# Substitutions in a nanobody designed against CopC

The target is the copper resistance protein CopC from an unclassified Alteromonas, possibly a single domain of it.

Target sequence: MAIVAGFSQQVLAHVSVTDTTPEDNAMLMASPENVSLTFSKASRVAKLTMKNSQGEKLETDFSPTKEAVVNFTLPISKLNPDTYTVDVTFFGEDGHKMKHSFSFMVH

Starting nanobody (VHH), numbered sequentially along the chain: QVQLQESGGGLVQPGGSLRLSCAASGRTDGTLVVSWFRQAPGKEREFVAVAVWSDGKTFYADSVQGRFTVSRDDAKNTVYLQMNSLKPEDTAVYYCAIFDRIGPHRIKAYWGQGTQVTVSS

Co-folded model of the target and the binder:
Amino acid sequence: MAIVAGFSQQVLAHVSVTDTTPEDNAMLMASPENVSLTFSKASRVAKLTMKNSQGEKLETDFSPTKEAVVNFTLPISKLNPDTYTVDVTFFGEDGHKMKHSFSFMVH
Amino acid sequence: QVQLQESGGGLVQPGGSLRLSCAASGRTDGTLVVSWFRQAPGKEREFVAVAVWSDGKTFYADSVQGRFTVSRDDAKNTVYLQMNSLKPEDTAVYYCAIFDRIGPHRIKAYWGQGTQVTVSS
């Protein structure tokens, strides 16, 4: 057991994103079939936008979730080689609005 | 601001070799990868090769695997693409690109102007 002196992880009052697919800063050799997020607690996803390097918003089949989920996955159309940024707005069960962003490269 | 300039393109016979250079200026600590792409007339730009800046790992498109090699000279801030066993199908404008992290969750691509490679009898 490692001893970690002086460090403690505070319990957050808000939900956080614990994982994304693609991972932030990922280099992909092919277009991903989906984008996904995993939340520390079940959350409602209210908005998701994806933009290319020119800031153009991509069309997706996103619709807000009806129920809180721990894992959210959005299938996406084939992406051309470029960089992409995904911006997500979500709400915890306590109603706090939160945002998360991640970016990846498609080769 | 990052600026890239490719050089080394030209006309070569099938089976020949060329080495492309990508001279970078203004590169920052944010560089994630340096990549080579190519675009033939009437076709979409396609991936050729990439080097991960931090550990030097490289990846190649299937069509060039075993024939092309990426390398770099950090003292000259230059990335190279050694192209061997060239085929007419390799004819294209070749571009280098640097992908930099420029902020939390933001990546920016910088592109060179391209250098023409023509493989013909």

All structures and outcomes here are computed predictions, not laboratory measurements.

## Candidate 1: L32Y

L32Y is predicted to bind worse. In the parent sequence, L32 of CDR1 rests against target N25 and M105. With tyrosine, the model cannot place the nanobody reliably, so no new contacts can be read. The larger ring and its hydroxyl may fit poorly where leucine sits. The parent sequence is kept.

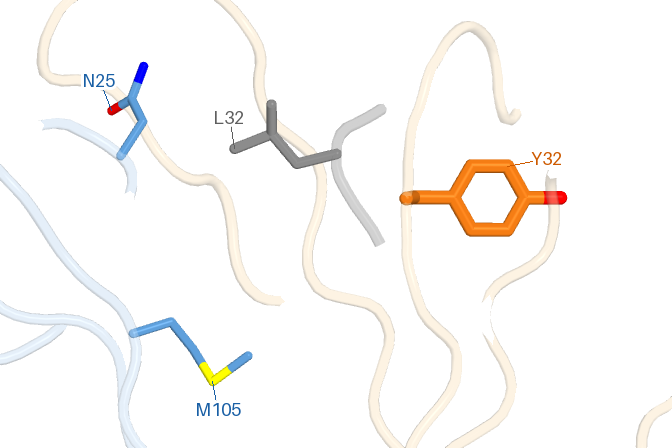
L32Y beside target N25 and M105, with the old side chain in gray, the new one in orange and target residues in blue. Here and below, any dashes link polar atoms that lie close in one sampled model; the description keeps to bonds found in a majority of the models.

## Candidate 2: F99L

This substitution ranks far lower. F99, in CDR3, lies against target T83 and M105, both on strands, and H107, the last residue of the target sequence. No dependable complex emerges with leucine. Since leucine is also hydrophobic, the ring's size and flat shape probably matter.

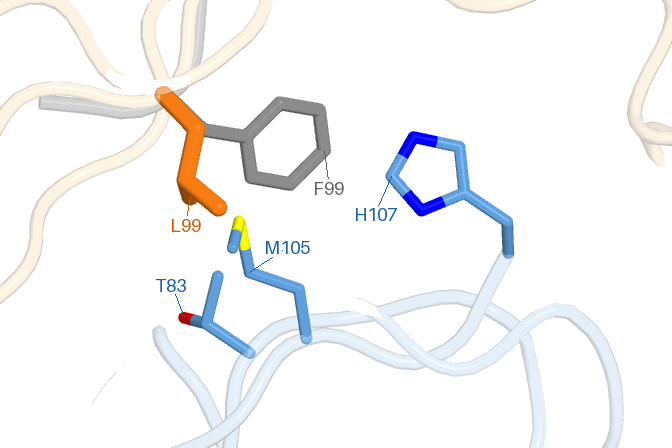
F99L overlaid on the earlier design's pose, with target T83, M105 and H107.

## Candidate 3: V50I and F99S

The pair is predicted to impair binding severely. V50, in CDR2, normally touches target M27, M29 and H107, and isoleucine adds bulk there, while serine removes the ring at binder position 99. The binding mode becomes uncertain. Given candidate 2, losing the ring could suffice, but the effect of V50I cannot be separated.

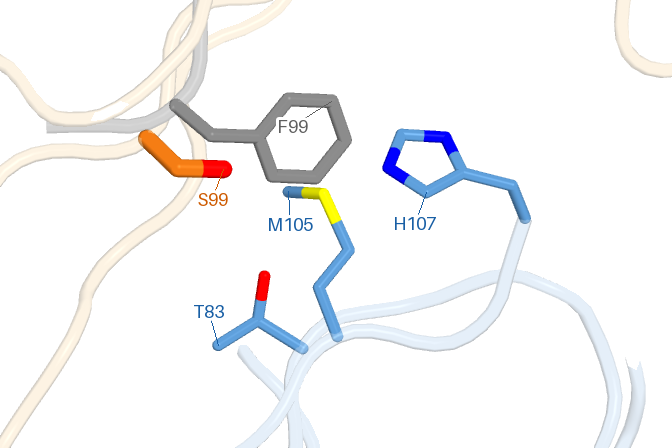
F99S with target T83, M105 and H107.

## Candidate 4: S35N

S35N is predicted to bind much worse. The CDR1 serine hydrogen-bonds to target H107, whereas the asparagine variant finds no reliable placement. Asparagine can also form hydrogen bonds, so the likely difficulty is the space and geometry its larger amide requires.

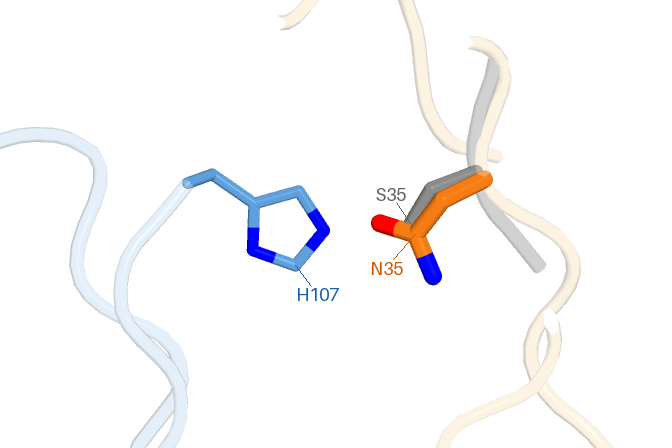
S35N superimposed on the earlier design's pose, next to target H107.

## Candidate 5: V50N

V50N ranks about level with the parent sequence. Valine's nonpolar contacts with target M27, M29 and H107 give way to a hydrogen bond from asparagine to H107. Elsewhere, the backbone of binder I107 gains a hydrogen bond to target T83, and binder L32 leaves target N25. The gains and losses appear to cancel, and valine stays.

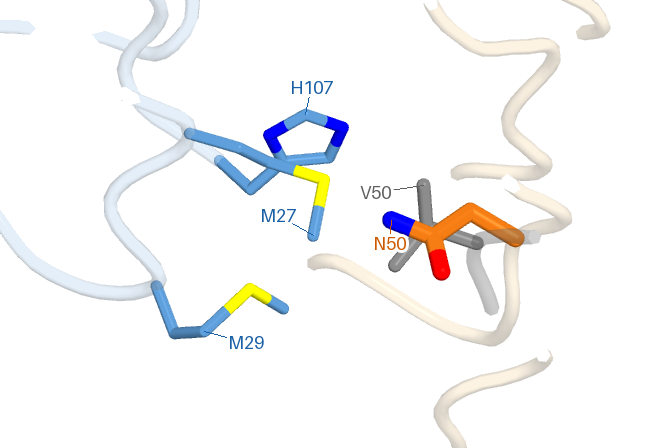
V50N among target M27, M29 and H107.

## Candidate 6: F99Q

Glutamine at binder position 99 ranks far lower. It replaces the ring that covers target T83, M105 and H107 with a flexible polar chain, and the predicted complex is unreliable. Leucine, serine and glutamine all lack a broad aromatic face, which suggests that this patch needs one.

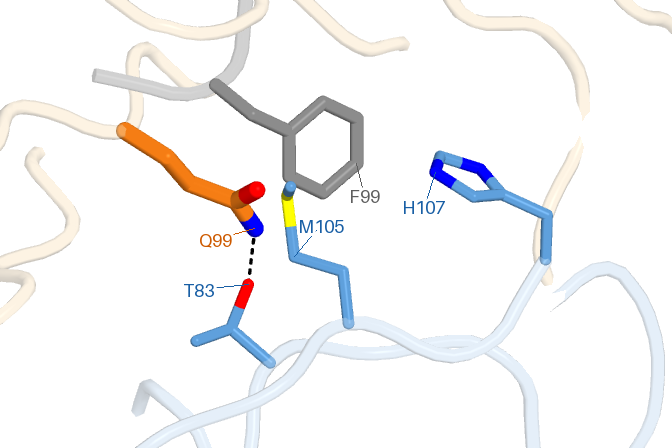
F99Q near target T83, M105 and H107.

## Candidate 7: V50N and F59L

Together these are predicted to bind worse. In the parent sequence, V50 and F59 of CDR2 both lean on target M27 and M29, and without them the model settles on no clear arrangement. V50N alone is neutral, which points to F59L, at least in this combination. Aromatic rings pair well with methionine, and leucine may be too small to cover the patch once valine is gone.

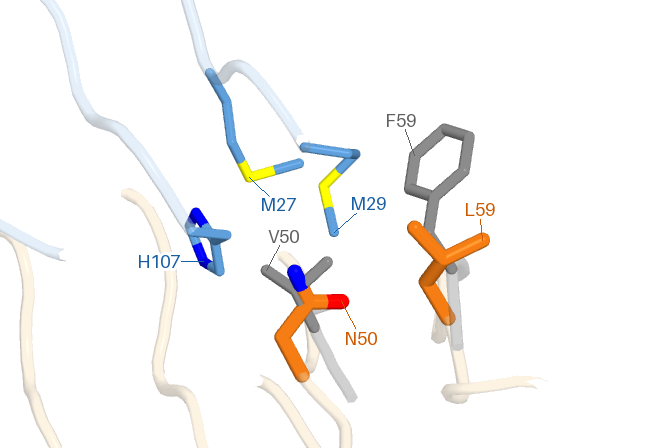
V50N and F59L with target M27, M29 and H107.

## Candidate 8: R101L and I107L

This CDR3 pair is predicted to improve binding. Binder R101 only grazes target D24 and N25, and L101 grazes just N25. Binder L107 keeps isoleucine's contacts with target N25, T83, S103 and F104, but gives up M105. Binder K108 gains a hydrogen bond to the backbone of target S53, while binder L32 and H105 lose touch with target N25 and F102, respectively.

The differently branched leucine may let CDR3 settle better on the strands, but the contacts offer no clear explanation and neither substitution is tested alone. This candidate becomes the parent sequence.

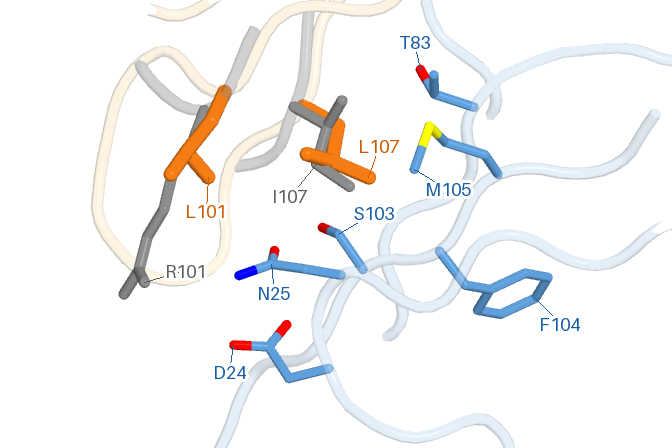
I107L and R101L with target D24, N25, T83, S103, F104 and M105.

## Candidate 9: V33P

V33P is predicted to bind far worse. The CDR1 valine touches target M27, and with proline the nanobody has no well-defined position on the target. Proline restricts the backbone and removes its amide hydrogen, so it may distort the stretch that also carries binder L32 and S35.

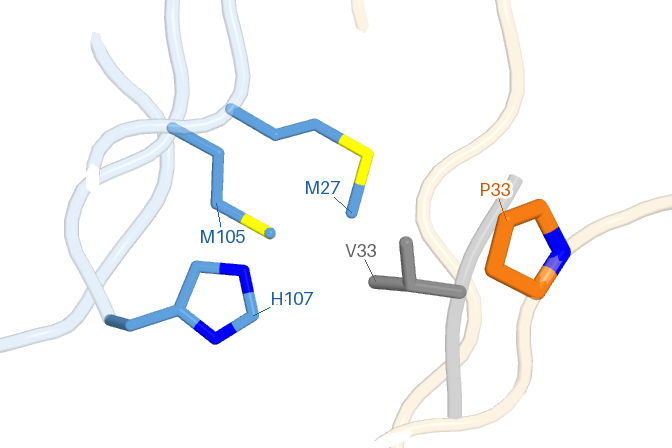
V33P near target M27, M105 and H107.

## Candidate 10: V52F and H105T

This candidate ranks much lower. V52 of CDR2 only brushes target M27. Binder H105 in CDR3 does more, lying against target D24 and S101 and hydrogen-bonding to D24 and the backbone of S101, while its own backbone bonds to target S103. The variant yields no trustworthy complex. Threonine may be too short to span these partners, or phenylalanine may crowd M27, and the pairing leaves the cause open.

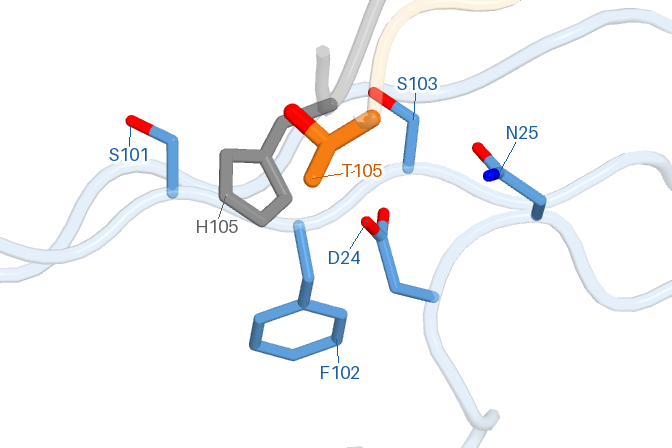
H105T laid over the earlier design's pose, with target D24, N25, S101, F102 and S103.

## Candidate 11: S35A and V52A

These substitutions are predicted to impair binding heavily. S35A removes the hydroxyl that bonds to target H107, and V52A shortens a side chain only marginally in contact with target M27. The resulting placement is too uncertain to interpret. Alongside S35N, this suggests that binder position 35 needs to be both small and polar, although V52A may share the cost.

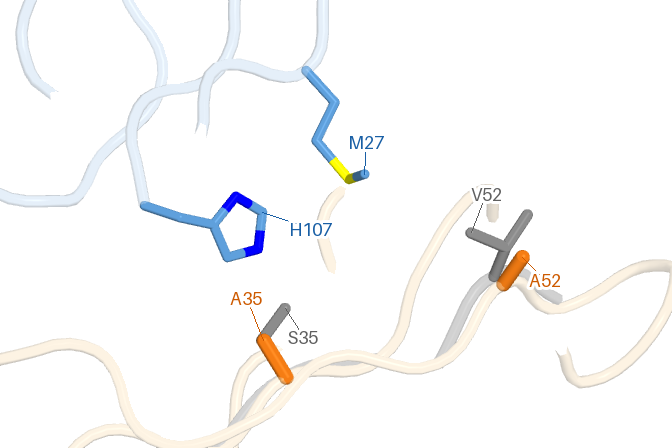
S35A and V52A overlaid on the earlier design's pose, with target M27 and H107.

## Candidate 12: V33A and L101P

The combination ranks lower. Alanine at binder position 33 keeps only a faint version of valine's contact with target M27, and proline at binder position 101 loses leucine's light touch on target N25. Binder V50 and V52 gain contacts with target M29 and M27, respectively, but apparently not enough to compensate. Either thinner packing or a more constrained CDR3 could be responsible.

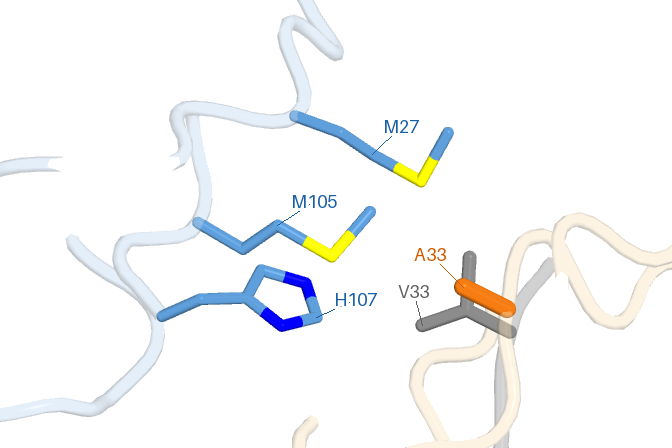
V33A near target M27, M105 and H107.

## Candidate 13: W53L

W53L leaves predicted binding essentially unchanged. Neither tryptophan nor leucine at this CDR2 position makes lasting contact with the target, which probably explains the tolerance. Neighbouring V52 moves into fuller contact with target M27 without evident benefit, and the substitution is not carried forward.

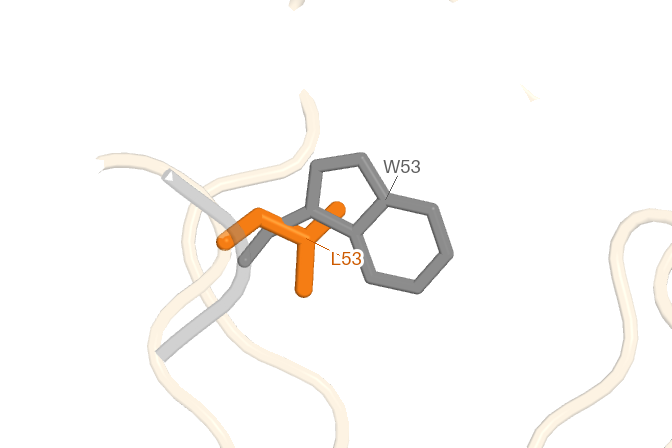
W53L, with no target residue near enough to be drawn.

## Candidate 14: G103A

G103A is predicted to bind better. This CDR3 position has no consistent target contact as either glycine or alanine. Elsewhere, binder V33 shifts from target M27 to M105, and binder V52 settles against M27. Alanine allows fewer backbone conformations than glycine and may steady the loop, although the contacts do not establish this. G103A joins the parent sequence.

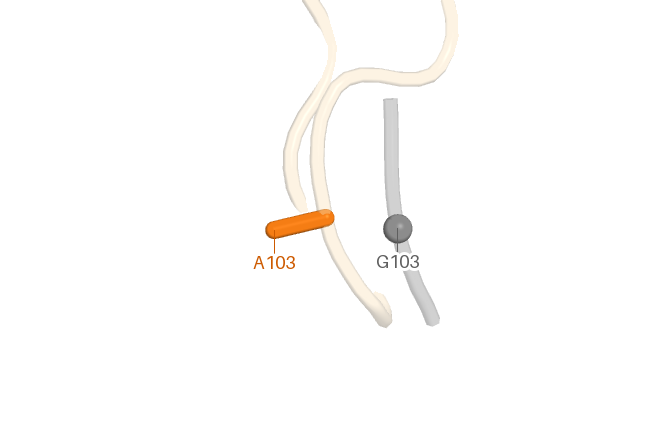
G103A, with no target residue within drawing range.

## Candidate 15: F59N and A109R

The pair is predicted to bind far worse. Asparagine removes the binder ring that lies on target M27. Arginine puts a long, charged chain where A109 of CDR3 just skims target S53, D82 and T83. No credible binding mode results, even with the acidic D82 nearby. Lost methionine packing, crowding by arginine or both could account for it.

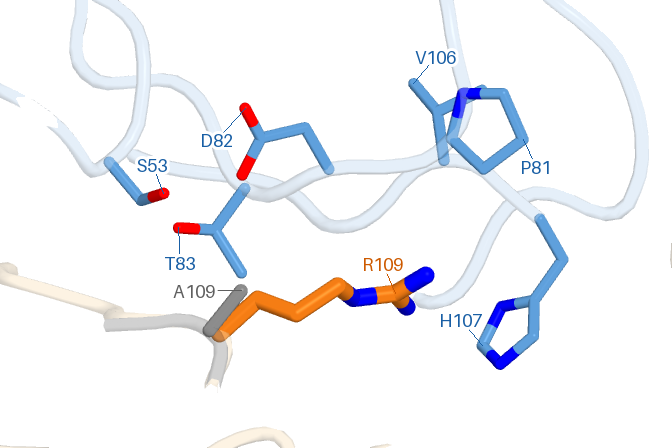
A109R superimposed on the earlier design's pose, with target S53, P81, D82, T83, V106 and H107.

## Candidate 16: F59Y and D100S

This candidate ranks higher. Binder Y59 rests on target M27 just as phenylalanine does, preserving the ring that leucine and asparagine lack. CDR3 position 100 makes no persistent target contact as aspartate or serine, and binder K108 loses its hydrogen bond to the backbone of target S53. The contacts therefore do not explain the gain, and it cannot be assigned to either substitution. Both enter the parent sequence.

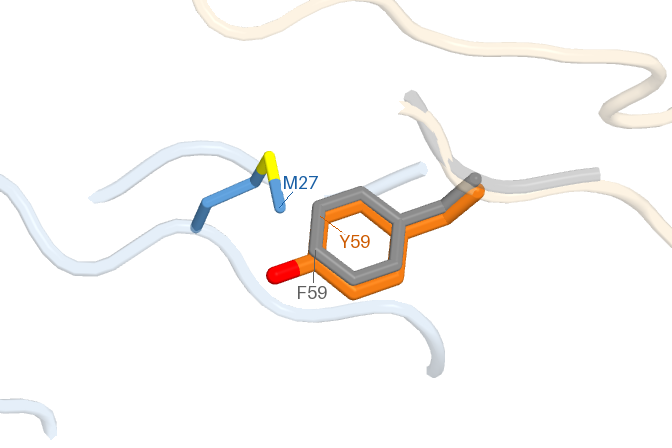
F59Y against target M27.

## Candidate 17: A109S

A109S is predicted to improve binding. In the current parent sequence, the backbone of binder A109 hydrogen-bonds to target S53. Serine keeps that bond and adds side-chain hydrogen bonds to target S53 and D82. A hydroxyl seems to suit this polar site because it reaches both partners with little added bulk, unlike the arginine of candidate 15. The substitution is carried forward.

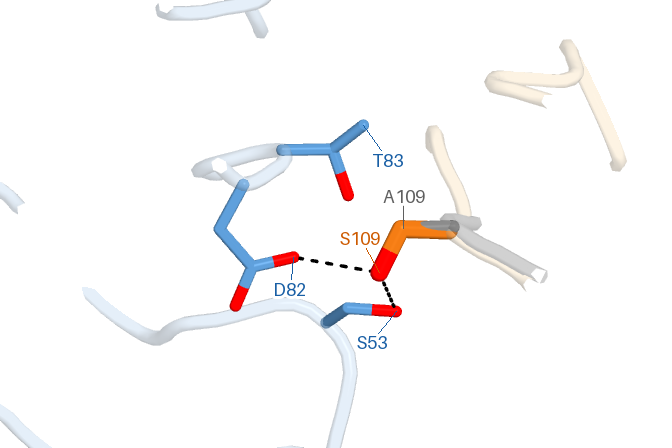
A109S with target S53, D82 and T83.

## Candidate 18: V50L and H105S

These two are predicted to bind worse. Binder L50 retains valine's contacts with target M27 and H107 and also reaches M29. Binder S105 keeps the hydrogen bond to target D24 and the backbone bond to target S103, but loses histidine's packing and hydrogen bond at target S101. Binder V52 and Y59 come away from M27, while binder V33 gains M27 and binder L107 gains target N25 and M105.

Serine, like threonine earlier, may be too short to replace histidine, or leucine may displace its neighbours from M27. Neither substitution is isolated, and the parent sequence is kept.

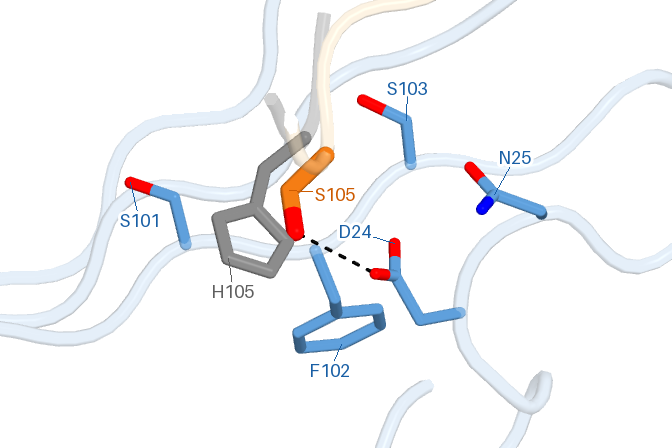
H105S with target D24, N25, S101, F102 and S103.

## The resulting design

Candidate 17 is the best design overall, carrying F59Y, D100S, R101L, G103A, I107L and A109S. It ranks far higher than the starting nanobody, and its interface is predicted with confidence.

Final sequence: QVQLQESGGGLVQPGGSLRLSCAASGRTDGTLVVSWFRQAPGKEREFVAVAVWSDGKTYYADSVQGRFTVSRDDAKNTVYLQMNSLKPEDTAVYYCAIFSLIAPHRLKSYWGQGTQVTVSS

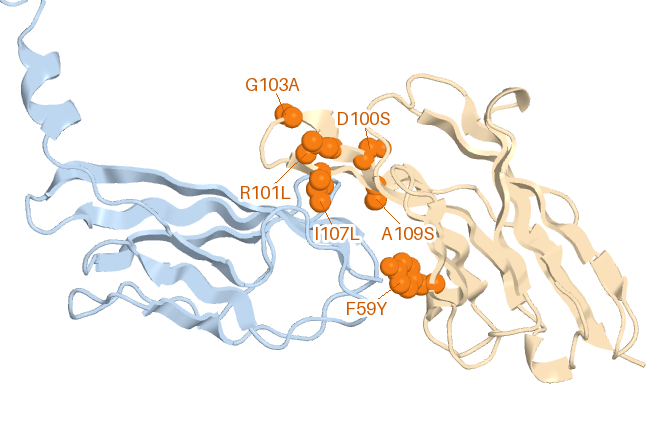
The whole final complex, with the target in pale blue, the binder in pale orange and side chains that differ from the start as orange spheres.

## What CopC wants from a binder

The predictions favor an aromatic ring at binder position 99, lying across target D82, T83, M105 and H107, and a serine at binder position 35 that hydrogen-bonds to H107. Framework residues extend this centre: binder F37 meets target P81 and H107, F47 meets M29 and H107, W111 meets P81, and E44 forms a salt bridge with K78. These framework roles rest on modelled contacts alone, as none is tested by substitution.

The target's methionines appear to prefer nonpolar partners. Binder L32 and V33 cover target M105, while binder V50, V52 and Y59 gather around target M27. An aromatic ring is favored at binder position 59, whereas position 50 also tolerates an asparagine that bonds to target H107.

In CDR3, the predictions favor histidine at binder position 105, bridging target D24 and S101, and leucine at 107, lying on target T83, S103 and F104, though the evidence for both comes from paired substitutions. A small hydroxyl at binder position 109 suits target S53 and D82. Alanine at binder position 103 helps without steadily touching the target, so loop conformation probably matters too.

The predictions argue most clearly against removing the ring at binder position 99, enlarging S35, or introducing tyrosine at 32 or proline at 33. With less certainty, they also disfavor removing the hydroxyl at 35, losing the ring at 59, shortening the histidine at 105 and placing a bulky residue at 109.